Scientist: The target is the DUF5776 domain-containing protein from Levilactobacillus brevis.

Target sequence: MYRDVQFTKQNRRHWYQRQPQTKRPQFVVTGYARTKAGTLRYQIHDVNHHSATDGQRGYITANSKFVMPTYYQTAPKRIKVISPHGVNAYRQINLTQKKRHYRVGTTITVKAIKSYHLTTRLVLSNGTYVTANKILVAKK

Starting nanobody: QVQLQESGGGLVQAGGSLRLSCAASGNLFSLFEVGWYRQAPGKEREFVAAIYNNGRAYYADSVKGRFTISRDNAKNTVYLQMNSLKPEDTAVYYCASGDNQYWGQGTQVTVSS

Predicted complex (target, then binder):
Amino acid sequence: MYRDVQFTKQNRRHWYQRQPQTKRPQFVVTGYARTKAGTLRYQIHDVNHHSATDGQRGYITANSKFVMPTYYQTAPKRIKVISPHGVNAYRQINLTQKKRHYRVGTTITVKAIKSYHLTTRLVLSNGTYVTANKILVAKK
Amino acid sequence: QVQLQESGGGLVQAGGSLRLSCAASGNLFSLFEVGWYRQAPGKEREFVAAIYNNGRAYYADSVKGRFTISRDNAKNTVYLQMNSLKPEDTAVYYCASGDNQYWGQGTQVTVSS
């Protein structure tokens, strides 16, 4: 993690060690920026609770070889909607056929999780599907 | 504010081609997949194709081999190249992002026999 979009040793804030997928550091992407050369960077908020970096902010690589999508991999029991525009529940796993809308701040009980291509979907008790993206929903 | 805008729809004969464009806001384009969906009159909206920010793509079975989704990172734009068009492809085509929290207004594609 770096303090600026141009990565140098002087502005490096933290070096995350390579970990198995179940132990990888997690981030909330709060924004993006490009270097003068056009290289994309993710602006992030570190949410690795119980770590020395918890709550830190900075920039990380957007290179998919080094970062994973921020979808939940195991079903949390409950989620809170953190998207300002809310989230929808859908009848289909591909997030079509809207059934219900949940406003920001709503707590939703999750029954299961399913894979969908490079993402996951949270399954509610009525069989509908909600995004598992940590930008949009947070484990409560 | 418009977050997604489709263009490139029109009338085409069966067997022909069209290229659709979806201009996306930089946040949506950078943080989420962009997908194409379509809705024929009286039918439910259905999935067509999607592309991740890393360039990986996937397709509905009905369009595999005929449609190609691509992205231009400099223009924050996703394209759907539609070849070998059939009358069954007639629909309003929508782009979507933000795990389908945001949708464009749609562009009409009409394939005549």

The structures and binding effects are all computational predictions, with no experimental measurements behind them.

Scientist: Numbering sequentially along each chain, what does N54S/Y58Q do in the nanobody's CDR2?

Colleague: The modelled interaction gets much weaker, so the start remains the working design. Tyr58 lies against the target's Tyr116 and His117, whereas glutamine keeps only His117. Position 54 makes just glancing contact before and after. Losing the aromatic ring may be the larger cost, though the substitutions come together.

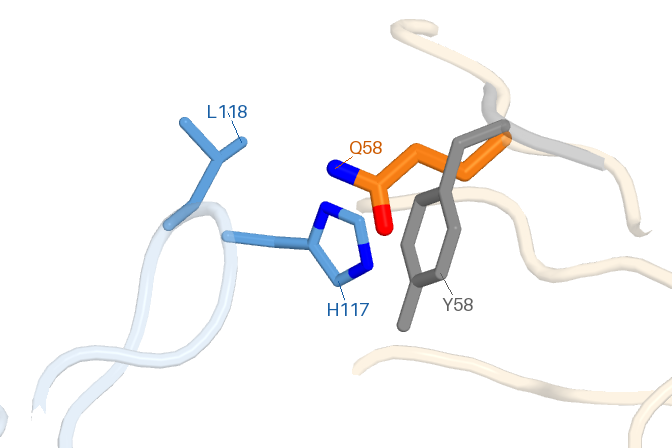
Y58Q near target His117 and Leu118, with the old binder overlaid on the new pose, the old side chain gray, the new one orange and target residues blue. Only one of the repeated predictions is pictured each time, with dashes for its possible hydrogen bonds; the discussion ignores those that don't recur across predictions.

Scientist: What about Y52S/N100D, in CDR2 and CDR3?

Colleague: The predicted effect is negative, and neither is kept. Serine still touches target Leu118 but loses Tyr52's hydrogen bond to that backbone and its contact with Thr119. Asn100 hydrogen-bonds to the backbone of target Asn94 and Leu95. Aspartate, lacking the amide donor, engages only Tyr90, and the binder shifts.

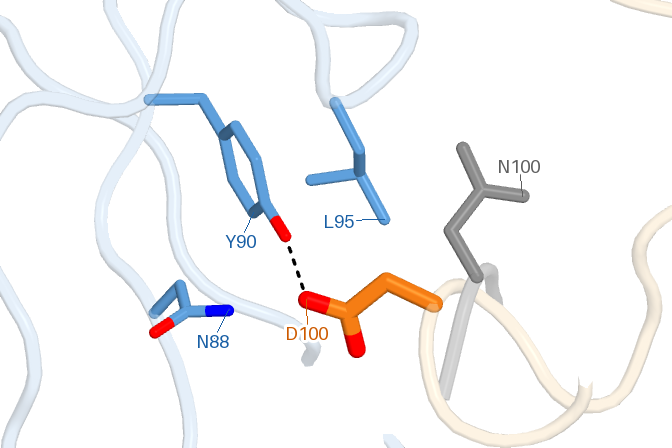
N100D with target Asn88, Tyr90 and Leu95.

Scientist: And E33F/Q101R, in CDR1 and CDR3?

Colleague: That is predicted to be damaging and is dropped. Glu33 only grazes target Arg121, while Phe33 meets Thr119. Arg101 trades glutamine's contact with target Val87 for hydrogen bonds to Ser83, His85 and Gly86. But the binder moves, taking its Phe32 off the target's Ile135 and Leu136, which may outweigh the new bonds.

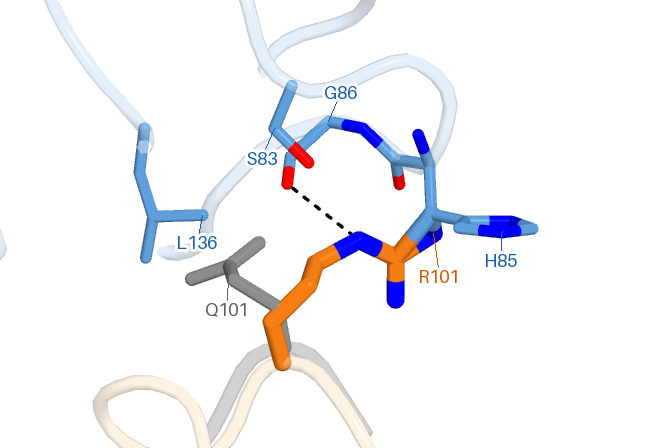
Q101R with target Ser83, His85, Gly86 and Leu136.

Scientist: How does N27F/Q101L fare?

Colleague: The predicted effect is positive, and this becomes the working design. Position 27 in CDR1 has no lasting target contact with either residue. Leu101 touches target Val87 and Leu136 just as glutamine does, and a nonpolar side chain plausibly suits them better. The binder's Tyr52 also gains target Tyr71, though neither substitution can take sole credit.

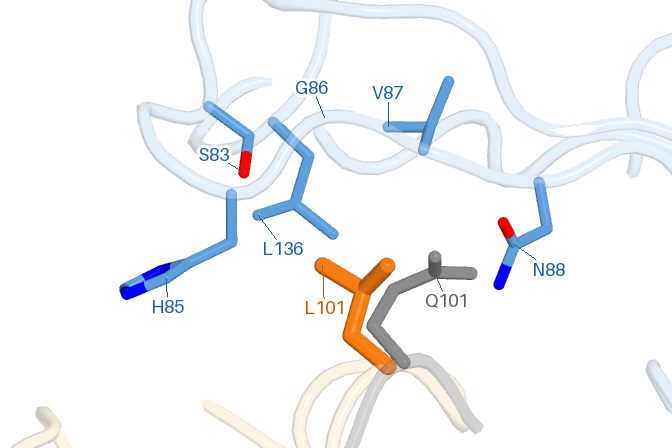
Q101L among target His85, Val87, Asn88 and Leu136.

Scientist: What happens with D99E/N100D in CDR3?

Colleague: The pair is predicted to be severely damaging and is discarded. Asp99 hydrogen-bonds to target Tyr71 and Thr131, while Asn100 holds the Asn94 and Leu95 backbone. The variant cannot be placed reliably, so its contacts are unknown. Extra length at 99 and a lost donor at 100 could both upset this network.

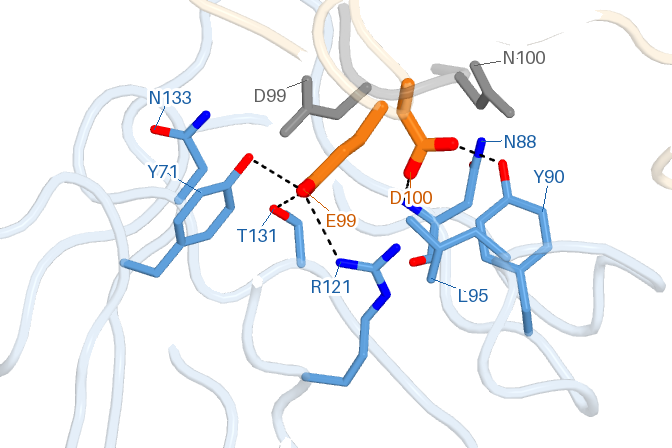
D99E/N100D with target Tyr71, Tyr90, Leu95 and Thr131.

Scientist: What does F32V/Y52V do?

Colleague: The modelled interaction gets far weaker, leaving the working design unchanged. Phe32 rests on target Leu136, whereas valine merely brushes Tyr71. Tyr52 spans the target's Val28, Tyr71, Leu118 and Thr119, but valine reaches only Leu118, and the binder shifts. Being hydrophobic is apparently not enough without the rings' reach.

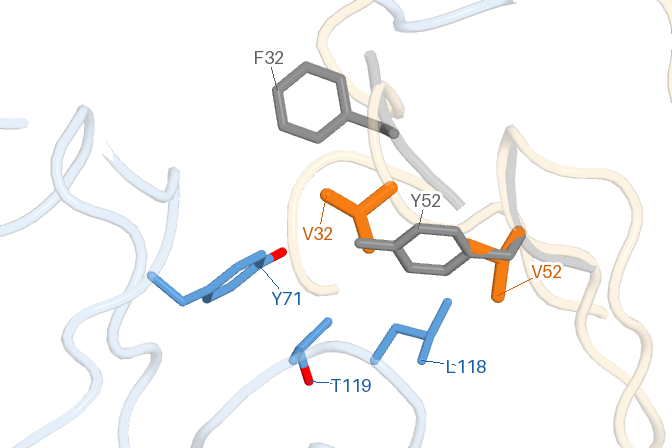
Y52V/F32V with target Tyr71, Leu118 and Thr119.

Scientist: How about N54Y/Y102I?

Colleague: Here the predicted effect is negative, so they are left out. Tyr54 touches target Val28, His45 and Leu118 but gives up asparagine's hydrogen bond to His45. In CDR3, Tyr102 lies against target His85 and hydrogen-bonds to it, while isoleucine finds no stable partner. The added bulk at 54 seems not to repay those losses.

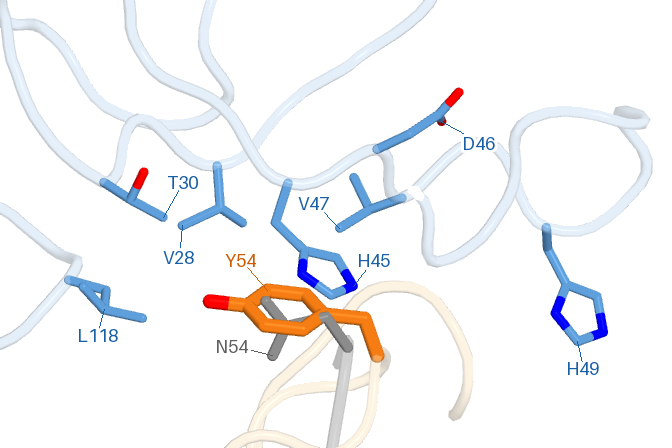
N54Y with target Val28, His45 and Leu118.

Scientist: And F32N/Y52N?

Colleague: This is predicted to be highly damaging and is not kept. No dependable binding arrangement emerges. Small polar amides are probably poor replacements for rings that cover the target's Leu136 and Leu118, which agrees with the valine round.

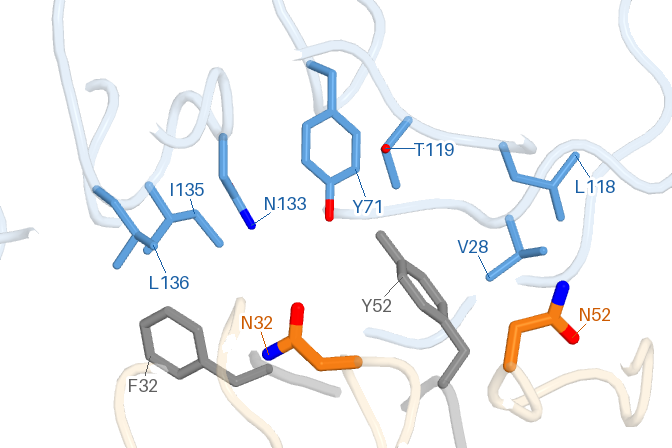
Y52N/F32N with target Leu118, Thr119, Ile135 and Leu136.

Scientist: What comes of N53Y/D99M?

Colleague: A strongly negative predicted effect, and the working design stays. Asn53 in CDR2 sits against target Val28 and Val47, where tyrosine might crowd. Methionine cannot reproduce Asp99's hydrogen bonds to target Tyr71 and Thr131. Both explanations are tentative because the variant's position on the target is uncertain.

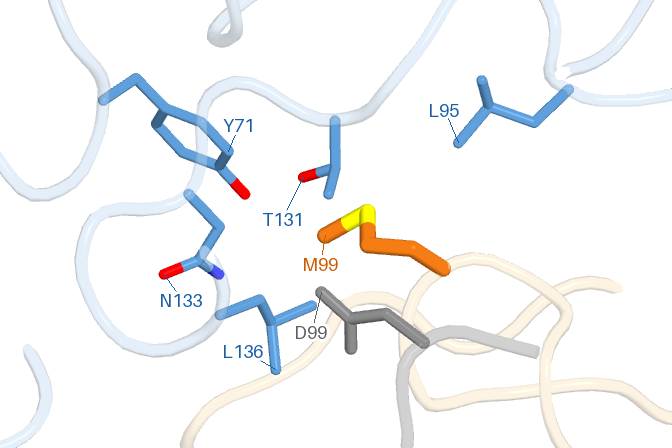
D99M with target Tyr71, Leu95 and Thr131.

Scientist: What about Y58N/Y102R?

Colleague: The modelled interaction gets much weaker, and both are dropped. They remove the ring against target Tyr116 and His117 and the ring against His85. There is no trustworthy model of the new contacts, but losing aromatic cover at both sites is a plausible cause.

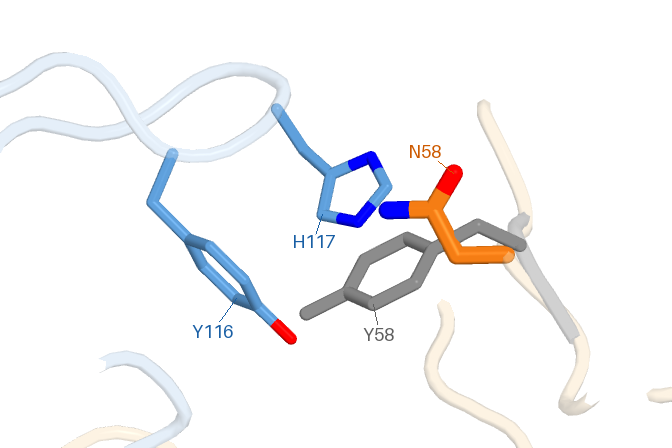
Y58N with target Tyr116 and His117, the variant overlaid on the earlier design's pose.

Scientist: How does N100G/L101Q turn out?

Colleague: It is predicted to be damaging, so Asn100 and Leu101 stay. Glycine's backbone hydrogen-bonds to target Asn88 and Tyr90, but it has no side chain to hold Asn94 and Leu95. Gln101 keeps target Val87 and loses Leu136. Either loss could contribute.

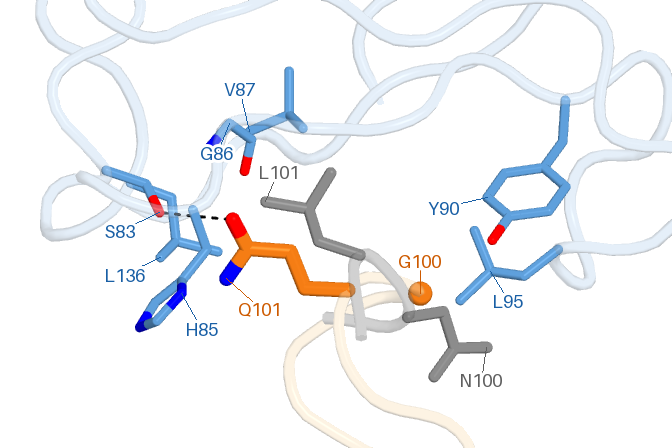
L101Q/N100G with target Val87, Tyr90, Leu95 and Leu136.

Scientist: And S30N/E33Q in CDR1?

Colleague: The pair is predicted to be advantageous and joins the working design. Ser30 touches target His49, while Asn30 meets Leu40 and makes a backbone hydrogen bond with Tyr42. Gln33 surrenders the salt bridge Glu33 has with target Arg121 in the preceding working design, and only skims Thr119. As the binder shifts, its Leu31 gains target Tyr42 and its Phe32 gains Asn133 and Ile135. That better seating of CDR1 may outweigh the lost charge pair.

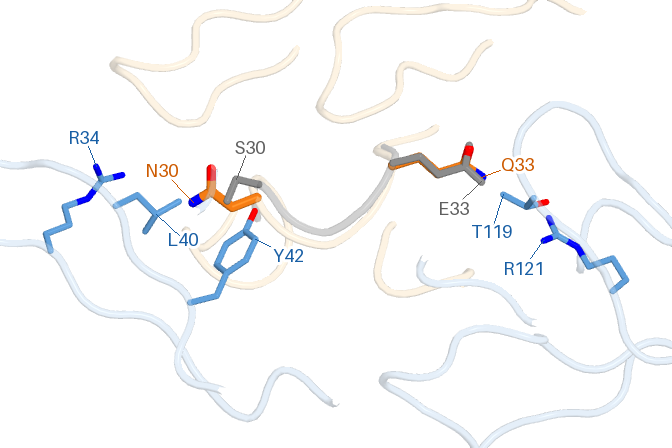
S30N/E33Q with target Leu40, Tyr42, Thr119 and Arg121.

Scientist: What does Y52F/Y102V do?

Colleague: The modelled interaction gets weaker, and neither is adopted. Phe52 keeps target Leu118 and Thr119 and adds His117, but lacks the hydroxyl for bonding to Leu118's backbone. Val102 loses tyrosine's contact with target His85. The binder also moves, and its Leu31 leaves target Tyr42 and Ile135.

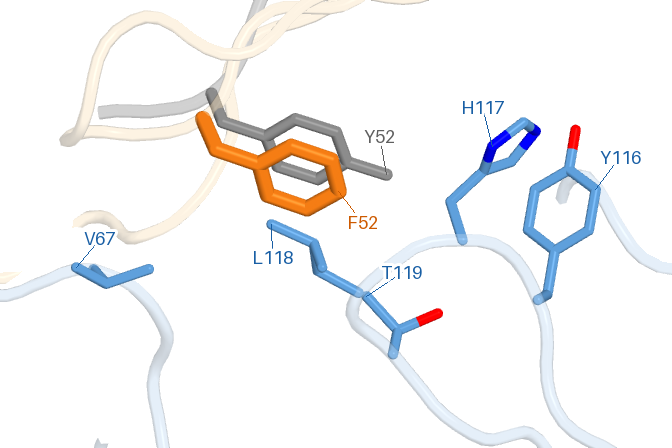
Y52F with target His117, Leu118 and Thr119.

Scientist: How about F27L/F32L?

Colleague: The predicted effect is strongly negative, so both phenylalanines stay. Phe27 by now touches the target's Tyr32, while leucine has no consistent contact. The binder's Phe32 covers target Asn133, Ile135 and Leu136, but Leu32 ends up on Met68 and Pro69 as the binder shifts. The broad rings may help hold CDR1 in place.

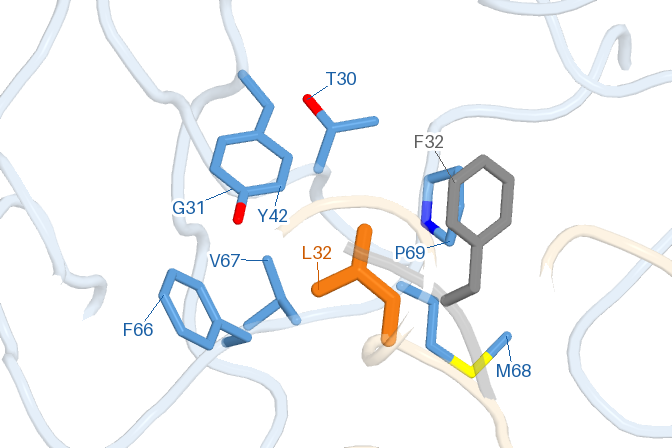
F32L with target Tyr42, Val67, Met68 and Pro69.

Scientist: And Y52F/N100V?

Colleague: That is predicted to be very damaging and is set aside. Phe52 again loses the hydrogen bond to target Leu118. Val100 touches target Tyr90 and Leu95 but makes none of asparagine's hydrogen bonds, and the binder shifts. Since Y52F costs less when paired with Y102V, valine appears more harmful at 100 than at 102.

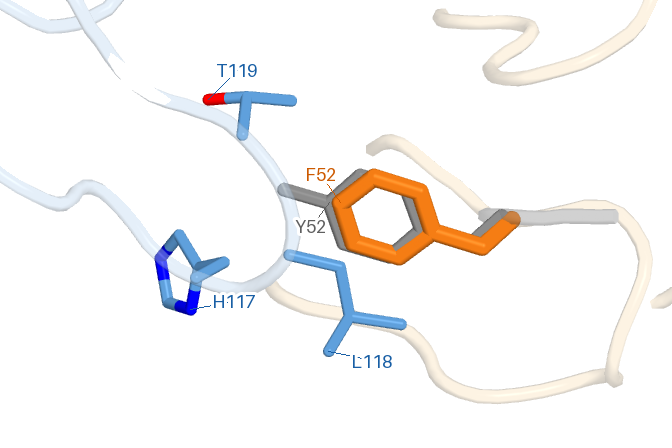
Y52F with target His117, Leu118 and Thr119, the old binder overlaid on the new pose.

Scientist: What happens with N30R/N53G?

Colleague: The predicted effect is negative, and the working design stands. Arg30 forms a salt bridge with the target's Asp54 but gives up Asn30's contacts with Leu40 and Tyr42. Position 53 makes only faint contact either way. The binder moves, its Phe32 losing target Asn133 and its Tyr58 losing Tyr116, which the new charge pair seemingly cannot offset.

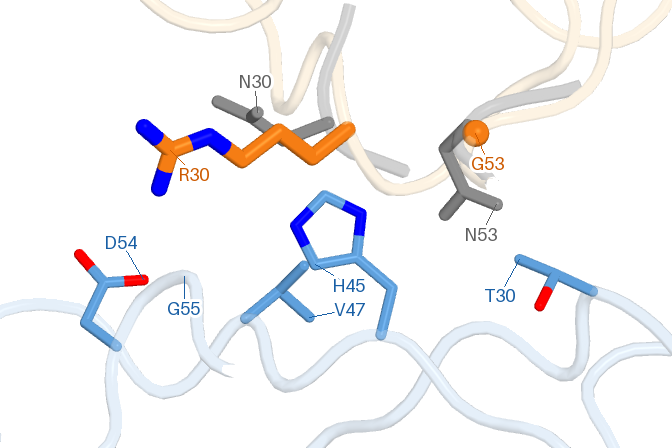
N30R/N53G with target His45, Val47 and Asp54.

Scientist: What about G26Q/Y58F?

Colleague: The modelled interaction gets stronger, and both are carried forward. Gly26 in CDR1 hardly reaches target Tyr32, whereas glutamine hydrogen-bonds to Asn63. Phe58 keeps target His117 and exchanges Tyr116 for Leu118. The binder's Phe47 and Tyr52 also gain His117, although Tyr52 loses its hydrogen bond to Leu118. The new polar contact and the gathering of rings around His117 may both help.

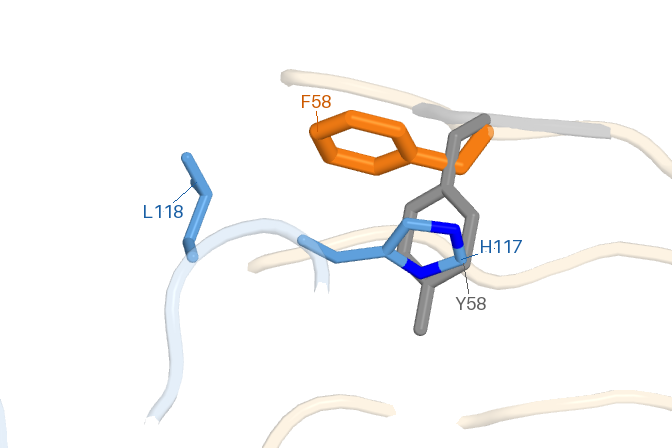
Y58F with target His117 and Leu118.

Scientist: Which design is best overall?

Colleague: The one carrying G26Q/N27F/S30N/E33Q/Y58F/Q101L. Its predicted interaction is far stronger than the start's, and its interface is modelled with confidence.

Final nanobody: QVQLQESGGGLVQAGGSLRLSCAASQFLFNLFQVGWYRQAPGKEREFVAAIYNNGRAFYADSVKGRFTISRDNAKNTVYLQMNSLKPEDTAVYYCASGDNLYWGQGTQVTVSS

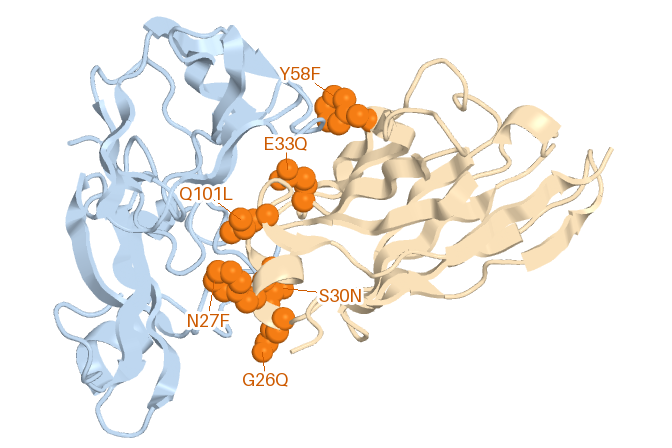
The whole final complex, with the target pale blue, the binder pale orange and side chains that differ from the start as orange spheres.

Scientist: So what does this target want from a binder?

Colleague: The predictions favor broad rings on its exposed surfaces: the binder's Phe32 against target Asn133, Ile135 and Leu136, Tyr52 and Phe58 around His117 and Leu118, and Tyr102 against His85. The binder's Phe27 and Leu31 add nonpolar cover at target Tyr42.

They also favor short, well-matched polar side chains in CDR3, with Asp99 bonding to target Tyr71 and Thr131, and Asn100 to the Asn94 and Leu95 backbone. Neutral amides suit CDR1, where Gln26 bonds to target Asn63 and, in the final model, Gln33 bonds to Tyr71. Asn30 and Leu101 arrive in favorable rounds, though neither is a main contact in that model.

The predictions argue against replacing the rings with nonaromatic residues, altering Asp99 or Asn100, and adding arginine for new polar contacts at the expense of existing packing. Because every round changes a pair of residues, the preference at any single position remains an inference.